# An antibody Fv against a response regulatory domain

The target is a response regulatory domain-containing protein from Oxalobacteraceae, and the sequence here may be just one domain of it.

Target sequence: MPTILIAEDNLDAMESLTEVLRTEGYAVLAAQDGQVAIEIAKVFKPDVVLTDIDMPNLDGLSLCFQIKANADLANIPVVLLSGRLPIYQPEGVFDVIQKPMLIEEVLSSVRAAVRHSKTSRMESEICTS

Starting antibody Fv: VH: QVQLQQSDAELVKPGASVKISCKASGYDFAFDPMHWAKQKPEQGLEWIGYIKLNVDRIKYNEKFKGKATLTADKSSSTAYMQLNSLTSEDSAVYFCKRFDPKHWGQGTTLTVSS VL: DIQMTQSPASLSVSVGETVTITCRASENIYDSLAWYQQKQGKSPQLLVYAADKLADGVPSRFSGSGSGTQYSLKINSLQSEDFGSYYCQHYYNYPLTFGGGTRLEIK

In silico complex, binder last:
Amino acid sequence: MPTILIAEDNLDAMESLTEVLRTEGYAVLAAQDGQVAIEIAKVFKPDVVLTDIDMPNLDGLSLCFQIKANADLANIPVVLLSGRLPIYQPEGVFDVIQKPMLIEEVLSSVRAAVRHSKTSRMESEICTS
Amino acid sequence: QVQLQQSDAELVKPGASVKISCKASGYDFAFDPMHWAKQKPEQGLEWIGYIKLNVDRIKYNEKFKGKATLTADKSSSTAYMQLNSLTSEDSAVYFCKRFDPKHWGQGTTLTVSS
Amino acid sequence: DIQMTQSPASLSVSVGETVTITCRASENIYDSLAWYQQKQGKSPQLLVYAADKLADGVPSRFSGSGSGTQYSLKINSLQSEDFGSYYCQHYYNYPLTFGGGTRLEIK
Repeated sequence: MPTILIAEDNLDAMESLTEVLRTEGYAVLAAQDGQVAIEIAKVFKPDVVLTDIDMPNLDGLSLCFQIKANADLANIPVVLLSGRLPIYQPEGVFDVIQKPMLIEEVLSSVRAAVRHSKTSRMESEICTS
Repeated sequence: QVQLQQSDAELVKPGASVKISCKASGYDFAFDPMHWAKQKPEQGLEWIGYIKLNVDRIKYNEKFKGKATLTADKSSSTAYMQLNSLTSEDSAVYFCKRFDPKHWGQGTTLTVSS
Repeated sequence: DIQMTQSPASLSVSVGETVTITCRASENIYDSLAWYQQKQGKSPQLLVYAADKLADGVPSRFSGSGSGTQYSLKINSLQSEDFGSYYCQHYYNYPLTFGGGTRLEIK
């Protein structure tokens, strides 16, 4: 069962995303800010991180940077949710979904990210010797 | 270094179709959206749409739905734009570009003439 | 869709003059604005992003300003290589839209 870590400080948005992803057969871990999210990611090593950009304590761009800078976590795809488009796609970001988000875009992005995460872990394990 | 190399200029008849290519290098083609824009001399620039291979997403400007079809080939790192049912209004320079505003292709001039 | 209104459409000036080009968005774009320079026959080149941030390698005589719906590009002490066309573009949301352009010519 693929595990999705959601980093979202709005509780209603968190509940809605959690329900949608669980209905699709994913396990869900929840963090209300980026600092909690990075600590959960270190312990549970989720298959995908889905994060809002604007969060307290550690924003979603900084969360993505820290995930990619950590060798144990760097293969985890990060999907950003954004109220406005960034000027560029930040390095290491798997996808950016503009708010208000379409459920279909979230699900297609997460599905693609899960597939990517499984492939990357297999390739890393084969090449590590 | 990032490079976007577009196909050569085209001269075509009204009613035909054309397929413009954009070969990318210097970055991970599948993970970065490839955008397309149209430029006519007195009308400036118009965004056409983008394709992003890693999530199988194609997004179009409503003005270009049915006119433009975006595809891409990961193995050759090449994006394509097909323009259908050509008229003189389609005569323009077409650019591919990354979402990153620093990287544009050199442009492909399309002339639709009888 | 967000419409970008750029002015003036053309401007004839001499080397050494200071030029200001303006761009108005039909709604707030929250500083999600880029400025491009385009030489004849070439692709656009980024000058400014995020309304006021200079792209790498762009001379400091270029500056961007503005917020909300009103934005400006200023060129201090115009040089001969600055003649060409200039475009604003918002990237706040889709569709991306451009201003109509400003042609900057030598007087």

The site takes in the target's Gly83–Gln89 loop, Phe94, the Asp95–Gln98 strand and a helical face running from Glu104 to His116. Antibody residues are labelled heavy or light and numbered sequentially along each chain, not by a standard antibody scheme. All structures and effects on binding are computed estimates, untested by experiment. Each round mutates the best design so far and is compared with it.

## The heavy chain at the strand and helix

Q: Round 1 puts threonine in place of heavy Val55, in CDR-H2. What does swapping a methyl for a hydroxyl do?

A: Predicted affinity is lower, and valine stays. Valine rests against the target's Phe94, Asp95, Ser109 and Ala112, and threonine keeps all but Phe94. Heavy Lys52 and Arg57 pick up contacts, but these do not compensate. The aromatic ring probably favors a wholly nonpolar neighbor.

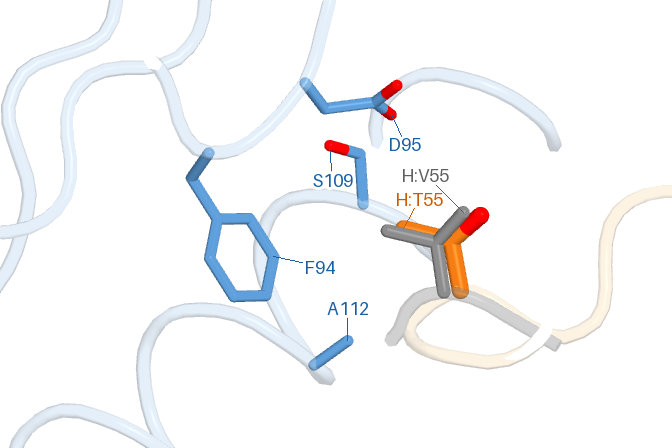
Threonine in place of heavy Val55 near Phe94, Asp95, Ser109 and Ala112, with the old side chain gray, the new one orange and target residues blue. In every panel, a dashed line is a polar contact in that particular model; a bond that most other predictions lack is treated as absent in the text.

Q: Next door, round 2 tries leucine in place of heavy Asn54. How does it compare?

A: Predicted affinity is about the same, so asparagine is retained. Leucine still lies against the target's Phe94 but cannot make asparagine's hydrogen bond to that residue's backbone. Other contacts rearrange, with heavy Asp100 and Pro101 reaching the target's Tyr88. The bond seems dispensable, or else these gains offset it.

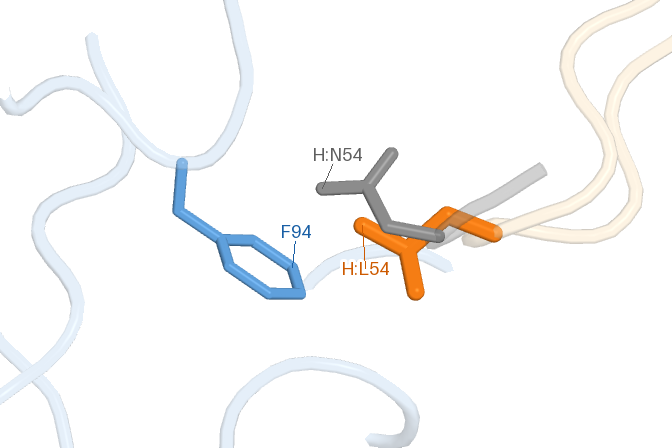
Leucine in place of heavy Asn54, with the target's Phe94.

Q: What follows from valine in place of heavy Arg57, also in CDR-H2, in round 3?

A: The mutation gives lower predicted affinity and is discarded. Arginine forms a salt bridge with the target's Asp95, whereas the short, uncharged valine only grazes Glu105 and Ser108. This acidic patch likely calls for both reach and positive charge.

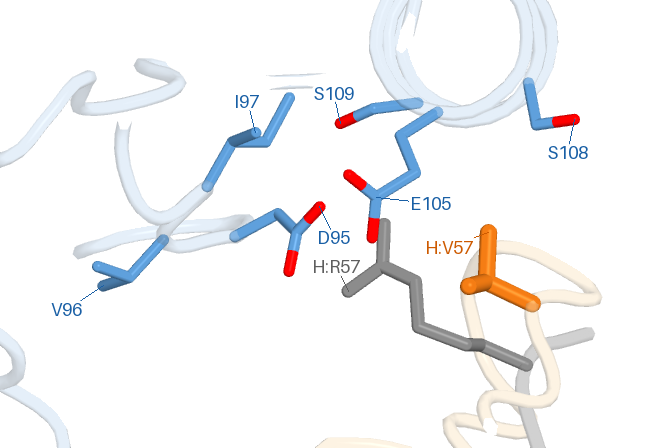
Valine in place of heavy Arg57, with the target's Asp95, Val96, Ile97, Glu105, Ser108 and Ser109.

## Around the Gly83–Gln89 loop

Q: Round 4 places serine at light Tyr92, in CDR-L3. What is the effect of removing the ring?

A: Predicted affinity hardly moves, and tyrosine remains. Serine preserves the backbone hydrogen bond to the target's Gln98, but gives up the packing on Arg84 and the backbone bond with Leu85. Light Tyr30 also loses its bond to Arg84. These contacts apparently contribute less than the picture of a snug ring would suggest.

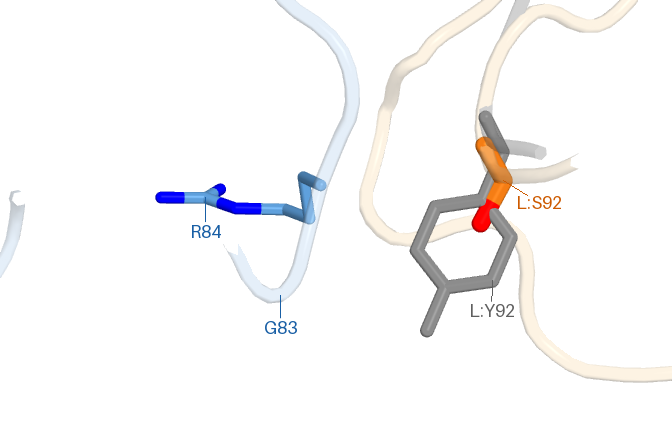
Serine in place of light Tyr92, with the target's Gly83 and Arg84.

Q: How does isoleucine in place of heavy Pro101, in CDR-H3, fare in round 5?

A: It leaves predicted affinity essentially unchanged and is not adopted. Proline sits against the target's Ile87, while isoleucine, though larger, only brushes it. This contact is probably a minor one.

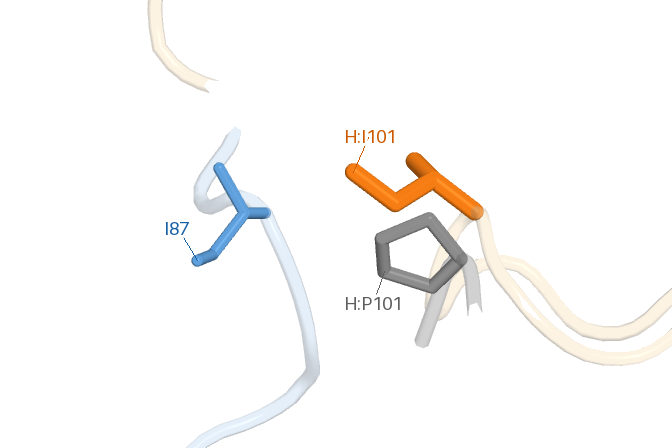
Isoleucine in place of heavy Pro101, with the target's Ile87.

Q: Round 6 has glutamine in place of light Tyr94, in CDR-L3. What happens?

A: Predicted affinity is lower, so tyrosine stays. Its ring covers the target's Leu85, while glutamine makes only glancing contact with Leu85 and Gln98. Heavy Phe99 comes off Leu85 too. A flexible, polar side chain seems a poor substitute for a ring on this hydrophobic spot.

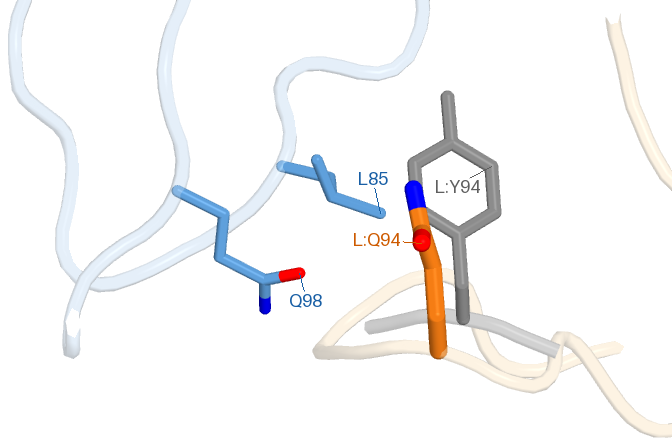
Glutamine in place of light Tyr94, with the target's Leu85 and Gln98.

Q: Round 7 combines asparagine in place of light Ser32 (CDR-L1) with methionine in place of light Tyr91 (CDR-L3). What is the result?

A: Predicted affinity is far lower, and both mutations are dropped. Beforehand, serine lightly touches the target's Arg84 and tyrosine presses on Ile87. The mutant cannot be placed reliably on the target, so its contacts are unknown. Losing the ring is a plausible cause, but the two effects cannot be separated.

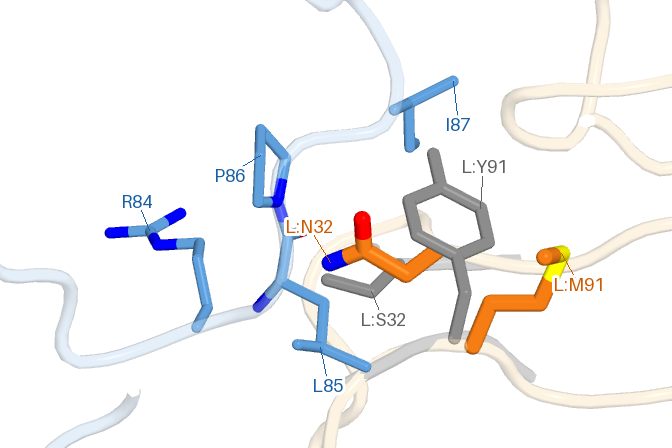
Methionine in place of light Tyr91 and asparagine in place of light Ser32, with the target's Arg84, Leu85, Pro86 and Ile87.

## The heavy chain near Gln89 and Phe94

Q: What does threonine in place of heavy Pro33, in CDR-H1, do in round 8?

A: Predicted affinity is higher, and this becomes the best design so far. Proline just reaches the target's Gln89, and threonine has no consistent target contact, although heavy Lys52 now packs against Asp95. The contacts do not readily explain the gain. Releasing proline's backbone constraint may let neighboring loops settle better.

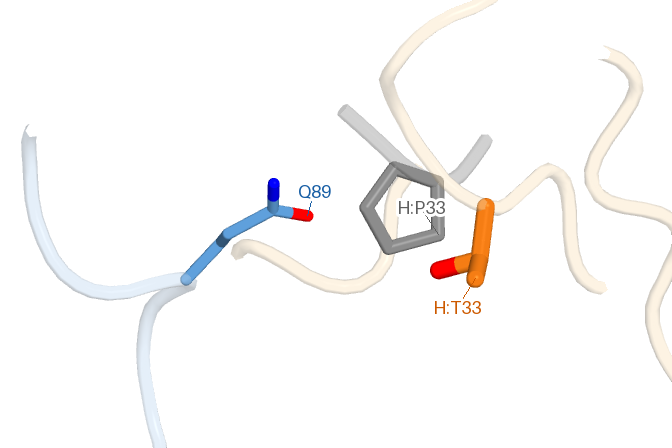
Threonine in place of heavy Pro33, with the target's Gln89.

Q: With heavy Thr33 carried forward, round 9 tries tyrosine in place of heavy Val55. How does the larger side chain do?

A: Predicted affinity is much lower, and valine is kept. Like valine, tyrosine contacts the target's Phe94 and Asp95, but it trades Ser109 for Ala112 and hydrogen-bonds to the Phe94 backbone. Heavy Asn54 loses its own bond there, and heavy Lys52 no longer packs on Asp95. Together with round 1, this suggests a space suited to something compact and nonpolar.

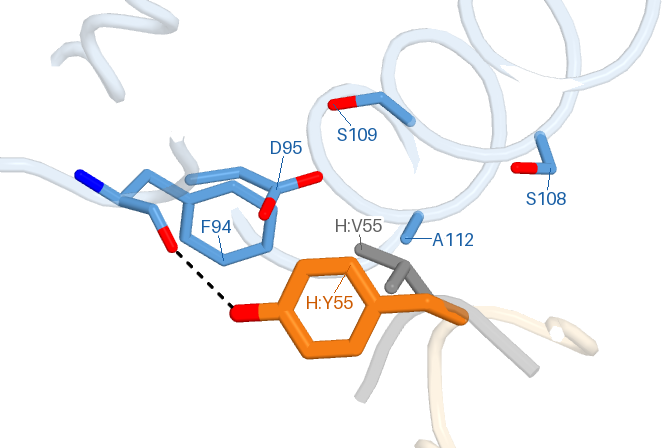
Tyrosine in place of heavy Val55, with the target's Phe94, Asp95, Ser108, Ser109 and Ala112.

## The light chain facing Arg84 and Leu85

Q: Round 10 puts serine in place of light Tyr30, in CDR-L1. What changes?

A: Predicted affinity stays about level, and the mutation is set aside. Both residues hydrogen-bond to the target's Arg84 through their own backbone, which may explain why the side chain matters little. Light Tyr92 loses its backbone bond with Leu85 at no evident cost.

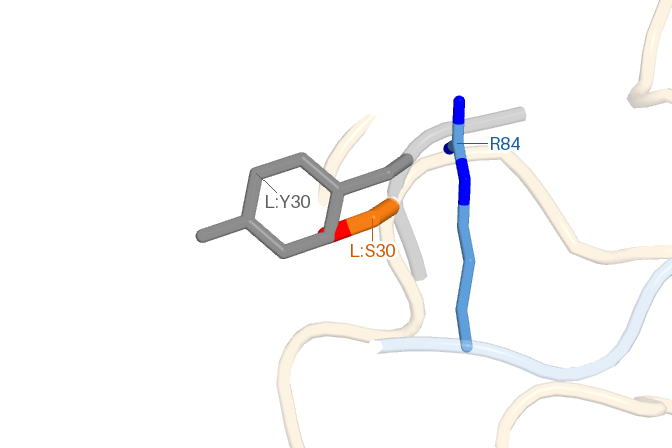
Serine in place of light Tyr30, with the target's Arg84.

Q: And glutamine in place of light Leu96, in CDR-L3, in round 11?

A: There is no appreciable change in predicted affinity, so leucine remains. Either side chain only skims the target's Leu85. Polarity is probably tolerated here, unlike at light Tyr94, because there is so little packing to lose.

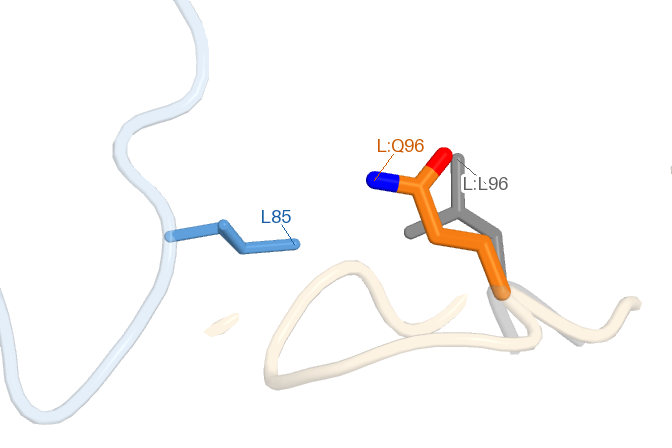
Glutamine in place of light Leu96, with the target's Leu85.

Q: Round 12 pairs methionine in place of light Tyr91 with tryptophan in place of light Tyr92. How does the pair perform?

A: It yields far lower predicted affinity and is rejected. Light Tyr91 lies on the target's Pro86 and Ile87, but methionine merely grazes Leu85. Tryptophan keeps the Arg84 and Gln98 contacts and adds Gly83, while losing the backbone bond with Leu85. The antibody shifts, and heavy Phe31, Lys52 and Val55 lose packing. The methionine is shared with round 7, which makes it the main suspect, though it is never tested alone.

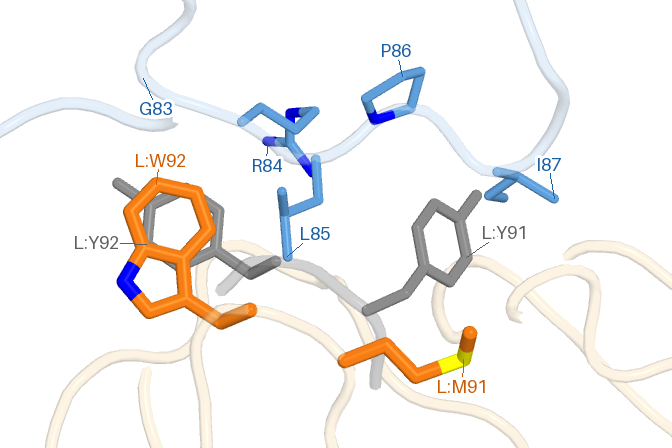
Tryptophan in place of light Tyr92 and methionine in place of light Tyr91, with the target's Gly83, Arg84, Leu85, Pro86 and Ile87.

## CDR-H1, CDR-H3 and the light chain along the target loop

Q: Round 13 brings threonine in place of heavy Phe31 (CDR-H1) and isoleucine in place of heavy Asp100 (CDR-H3). What comes of it?

A: Predicted affinity is far lower, and neither is kept. Phenylalanine packs against the target's Phe94 and His116 and bonds through its backbone to Gln89, while threonine retains only a faint touch on Gln89. Aspartate contacts Tyr88, whereas isoleucine just skims Ile87. Heavy Asn54 and Val55 also lose their hold on Phe94. The lost aromatic packing may be responsible, but either mutation could contribute.

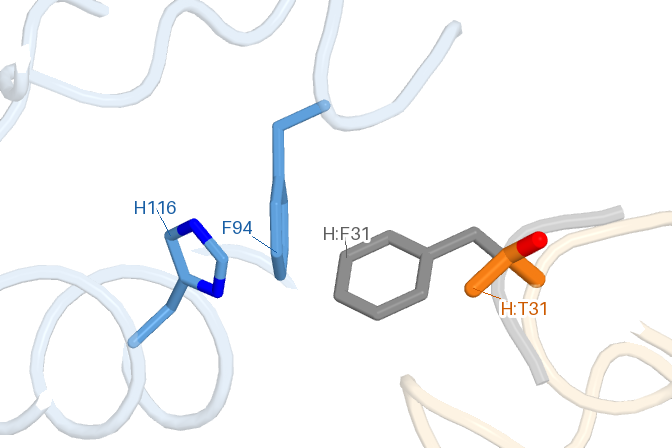
Threonine in place of heavy Phe31, with the target's Phe94 and His116.

Q: What does reversing a charge do in round 14, with glutamate in place of heavy Lys102 in CDR-H3?

A: The result is higher predicted affinity, and glutamate joins the best design so far. Lysine has no lasting target contact, but glutamate lies against the target's Tyr88 and hydrogen-bonds to it. Heavy Phe99 and Asp100 also gain contacts with Gln89. A carboxylate is a good acceptor for a tyrosine hydroxyl, which may help CDR-H3 seat against this loop.

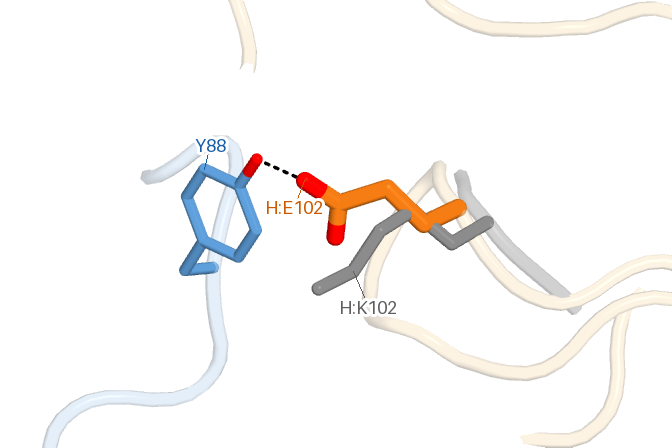
Glutamate in place of heavy Lys102, with the target's Tyr88.

Q: Round 15 introduces aspartate in place of light Ser32 and arginine in place of light Pro95, in CDR-L3. Where does that leave the design?

A: Predicted affinity is higher, and both mutations are carried forward. Where serine only brushes the target's Arg84, aspartate forms a salt bridge. Neither proline nor arginine at light position 95 makes steady contact. Elsewhere, heavy Lys52 gains a salt bridge with Asp95, while heavy Phe31 and Phe99 shed some packing. The charge pair with Arg84 is an appealing explanation, but an indirect effect of the new arginine cannot be excluded.

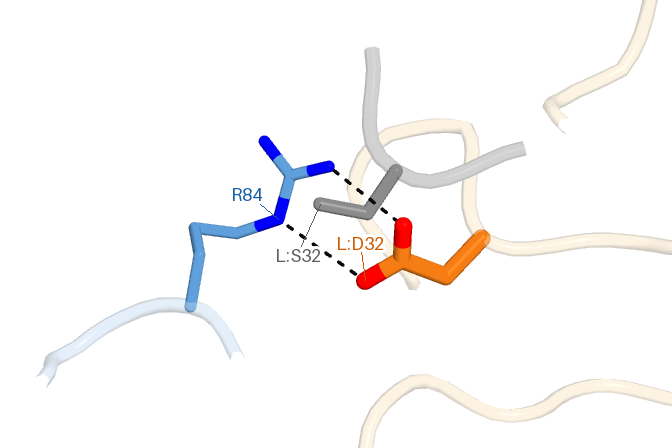
Aspartate in place of light Ser32, with the target's Arg84.

## CDR-H2 beside Phe94

Q: Round 16 puts threonine in place of heavy Val55 in this updated design. How does it fare now?

A: As in round 1, predicted affinity is lower and valine stays. Threonine keeps the target's Asp95 and Ala112 and adds a backbone bond to Ser108, but loses Phe94 and Ser109. Heavy Arg57 and Lys59 lose their polar links to Glu105. The repeated loss of Phe94 supports a preference for nonpolar packing here.

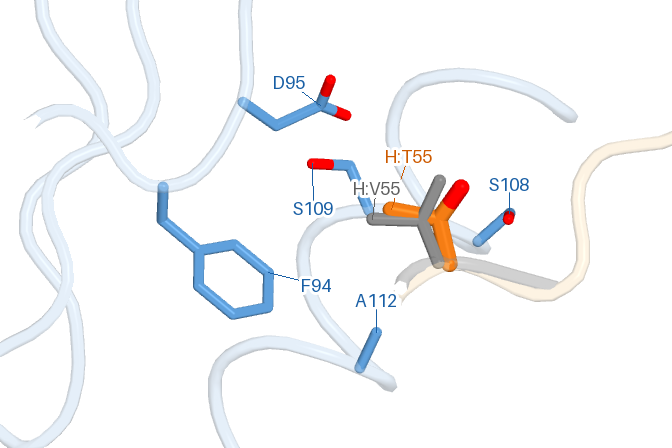
Threonine in place of heavy Val55, with the target's Phe94, Asp95, Ser108, Ser109 and Ala112.

Q: What about tryptophan in place of heavy Asn54 in round 17?

A: Predicted affinity comes out lower, so asparagine is retained. Tryptophan maintains a hydrogen bond to the target's Phe94 backbone and adds packing on that residue. However, heavy Lys52 and Val55 lose their Phe94 contacts, and heavy Phe31 loses its bond to Gln89. Since leucine is tolerated, the likely problem is bulk that displaces neighbors.

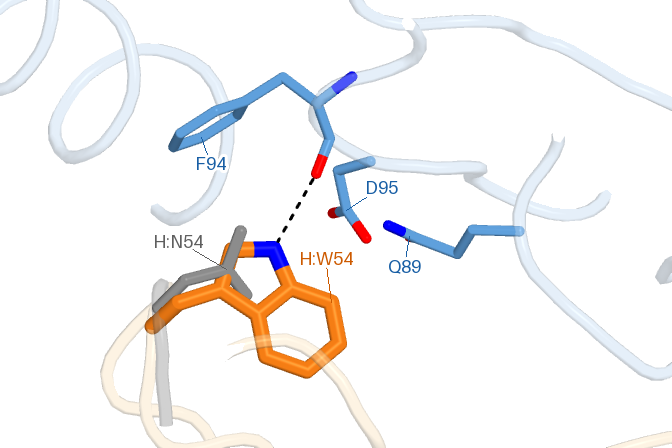
Tryptophan in place of heavy Asn54, with the target's Gln89, Phe94 and Asp95.

## What the target asks of a binder

The best design overall comes from round 15 and carries heavy Thr33 and Glu102 with light Asp32 and Arg95. Its predicted affinity is far higher than the starting antibody's, and its interface is modeled with confidence. Heavy Glu102's contact with Tyr88 is not evident in this model, so that explanation remains tentative.

Final antibody Fv: VH: QVQLQQSDAELVKPGASVKISCKASGYDFAFDTMHWAKQKPEQGLEWIGYIKLNVDRIKYNEKFKGKATLTADKSSSTAYMQLNSLTSEDSAVYFCKRFDPEHWGQGTTLTVSS VL: DIQMTQSPASLSVSVGETVTITCRASENIYDDLAWYQQKQGKSPQLLVYAADKLADGVPSRFSGSGSGTQYSLKINSLQSEDFGSYYCQHYYNYRLTFGGGTRLEIK

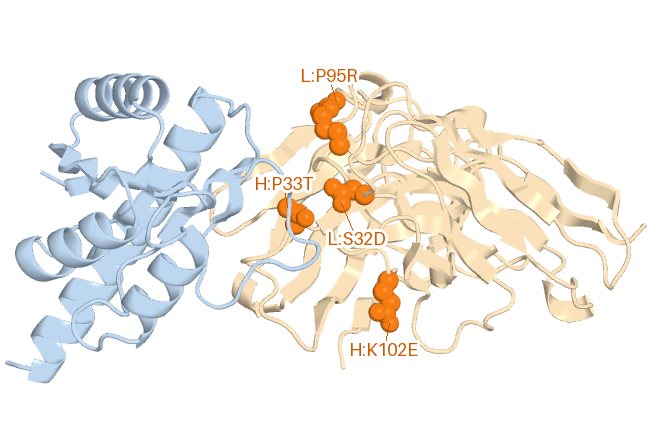
The whole final complex, with the target pale blue, the binder pale orange and side chains that differ from the start as orange spheres.

The predictions favor aromatic cover for the target's hydrophobic loop: light Tyr94 on Leu85, light Tyr91 on Ile87 and heavy Phe99 on both. Around the target's Phe94, they favor a compact, nonpolar heavy Val55 and a moderately sized residue at heavy 54, alongside heavy Phe31. Support for light Tyr91 and heavy Phe31 comes from paired mutations, and heavy Phe99 is untested.

The models also favor complementary charges. Heavy Lys52 and Arg57 meet the target's Asp95, and heavy Lys59 meets Glu104 and Glu105. Light Asp32 pairs with the target's Arg84, and heavy Asp56 with Arg115. Of these, only heavy Arg57 is tested alone. Threonine at heavy 33 and glutamate at heavy 102 are preferred for less certain reasons, while light 30, 92 and 96 and heavy 101 accept the single substitutions tried.

The predictions argue against bulky rings at heavy 54 or 55, a polar side chain at heavy 55, a short neutral one at heavy 57, and removing the rings that cover the target's Leu85, Ile87 and Phe94.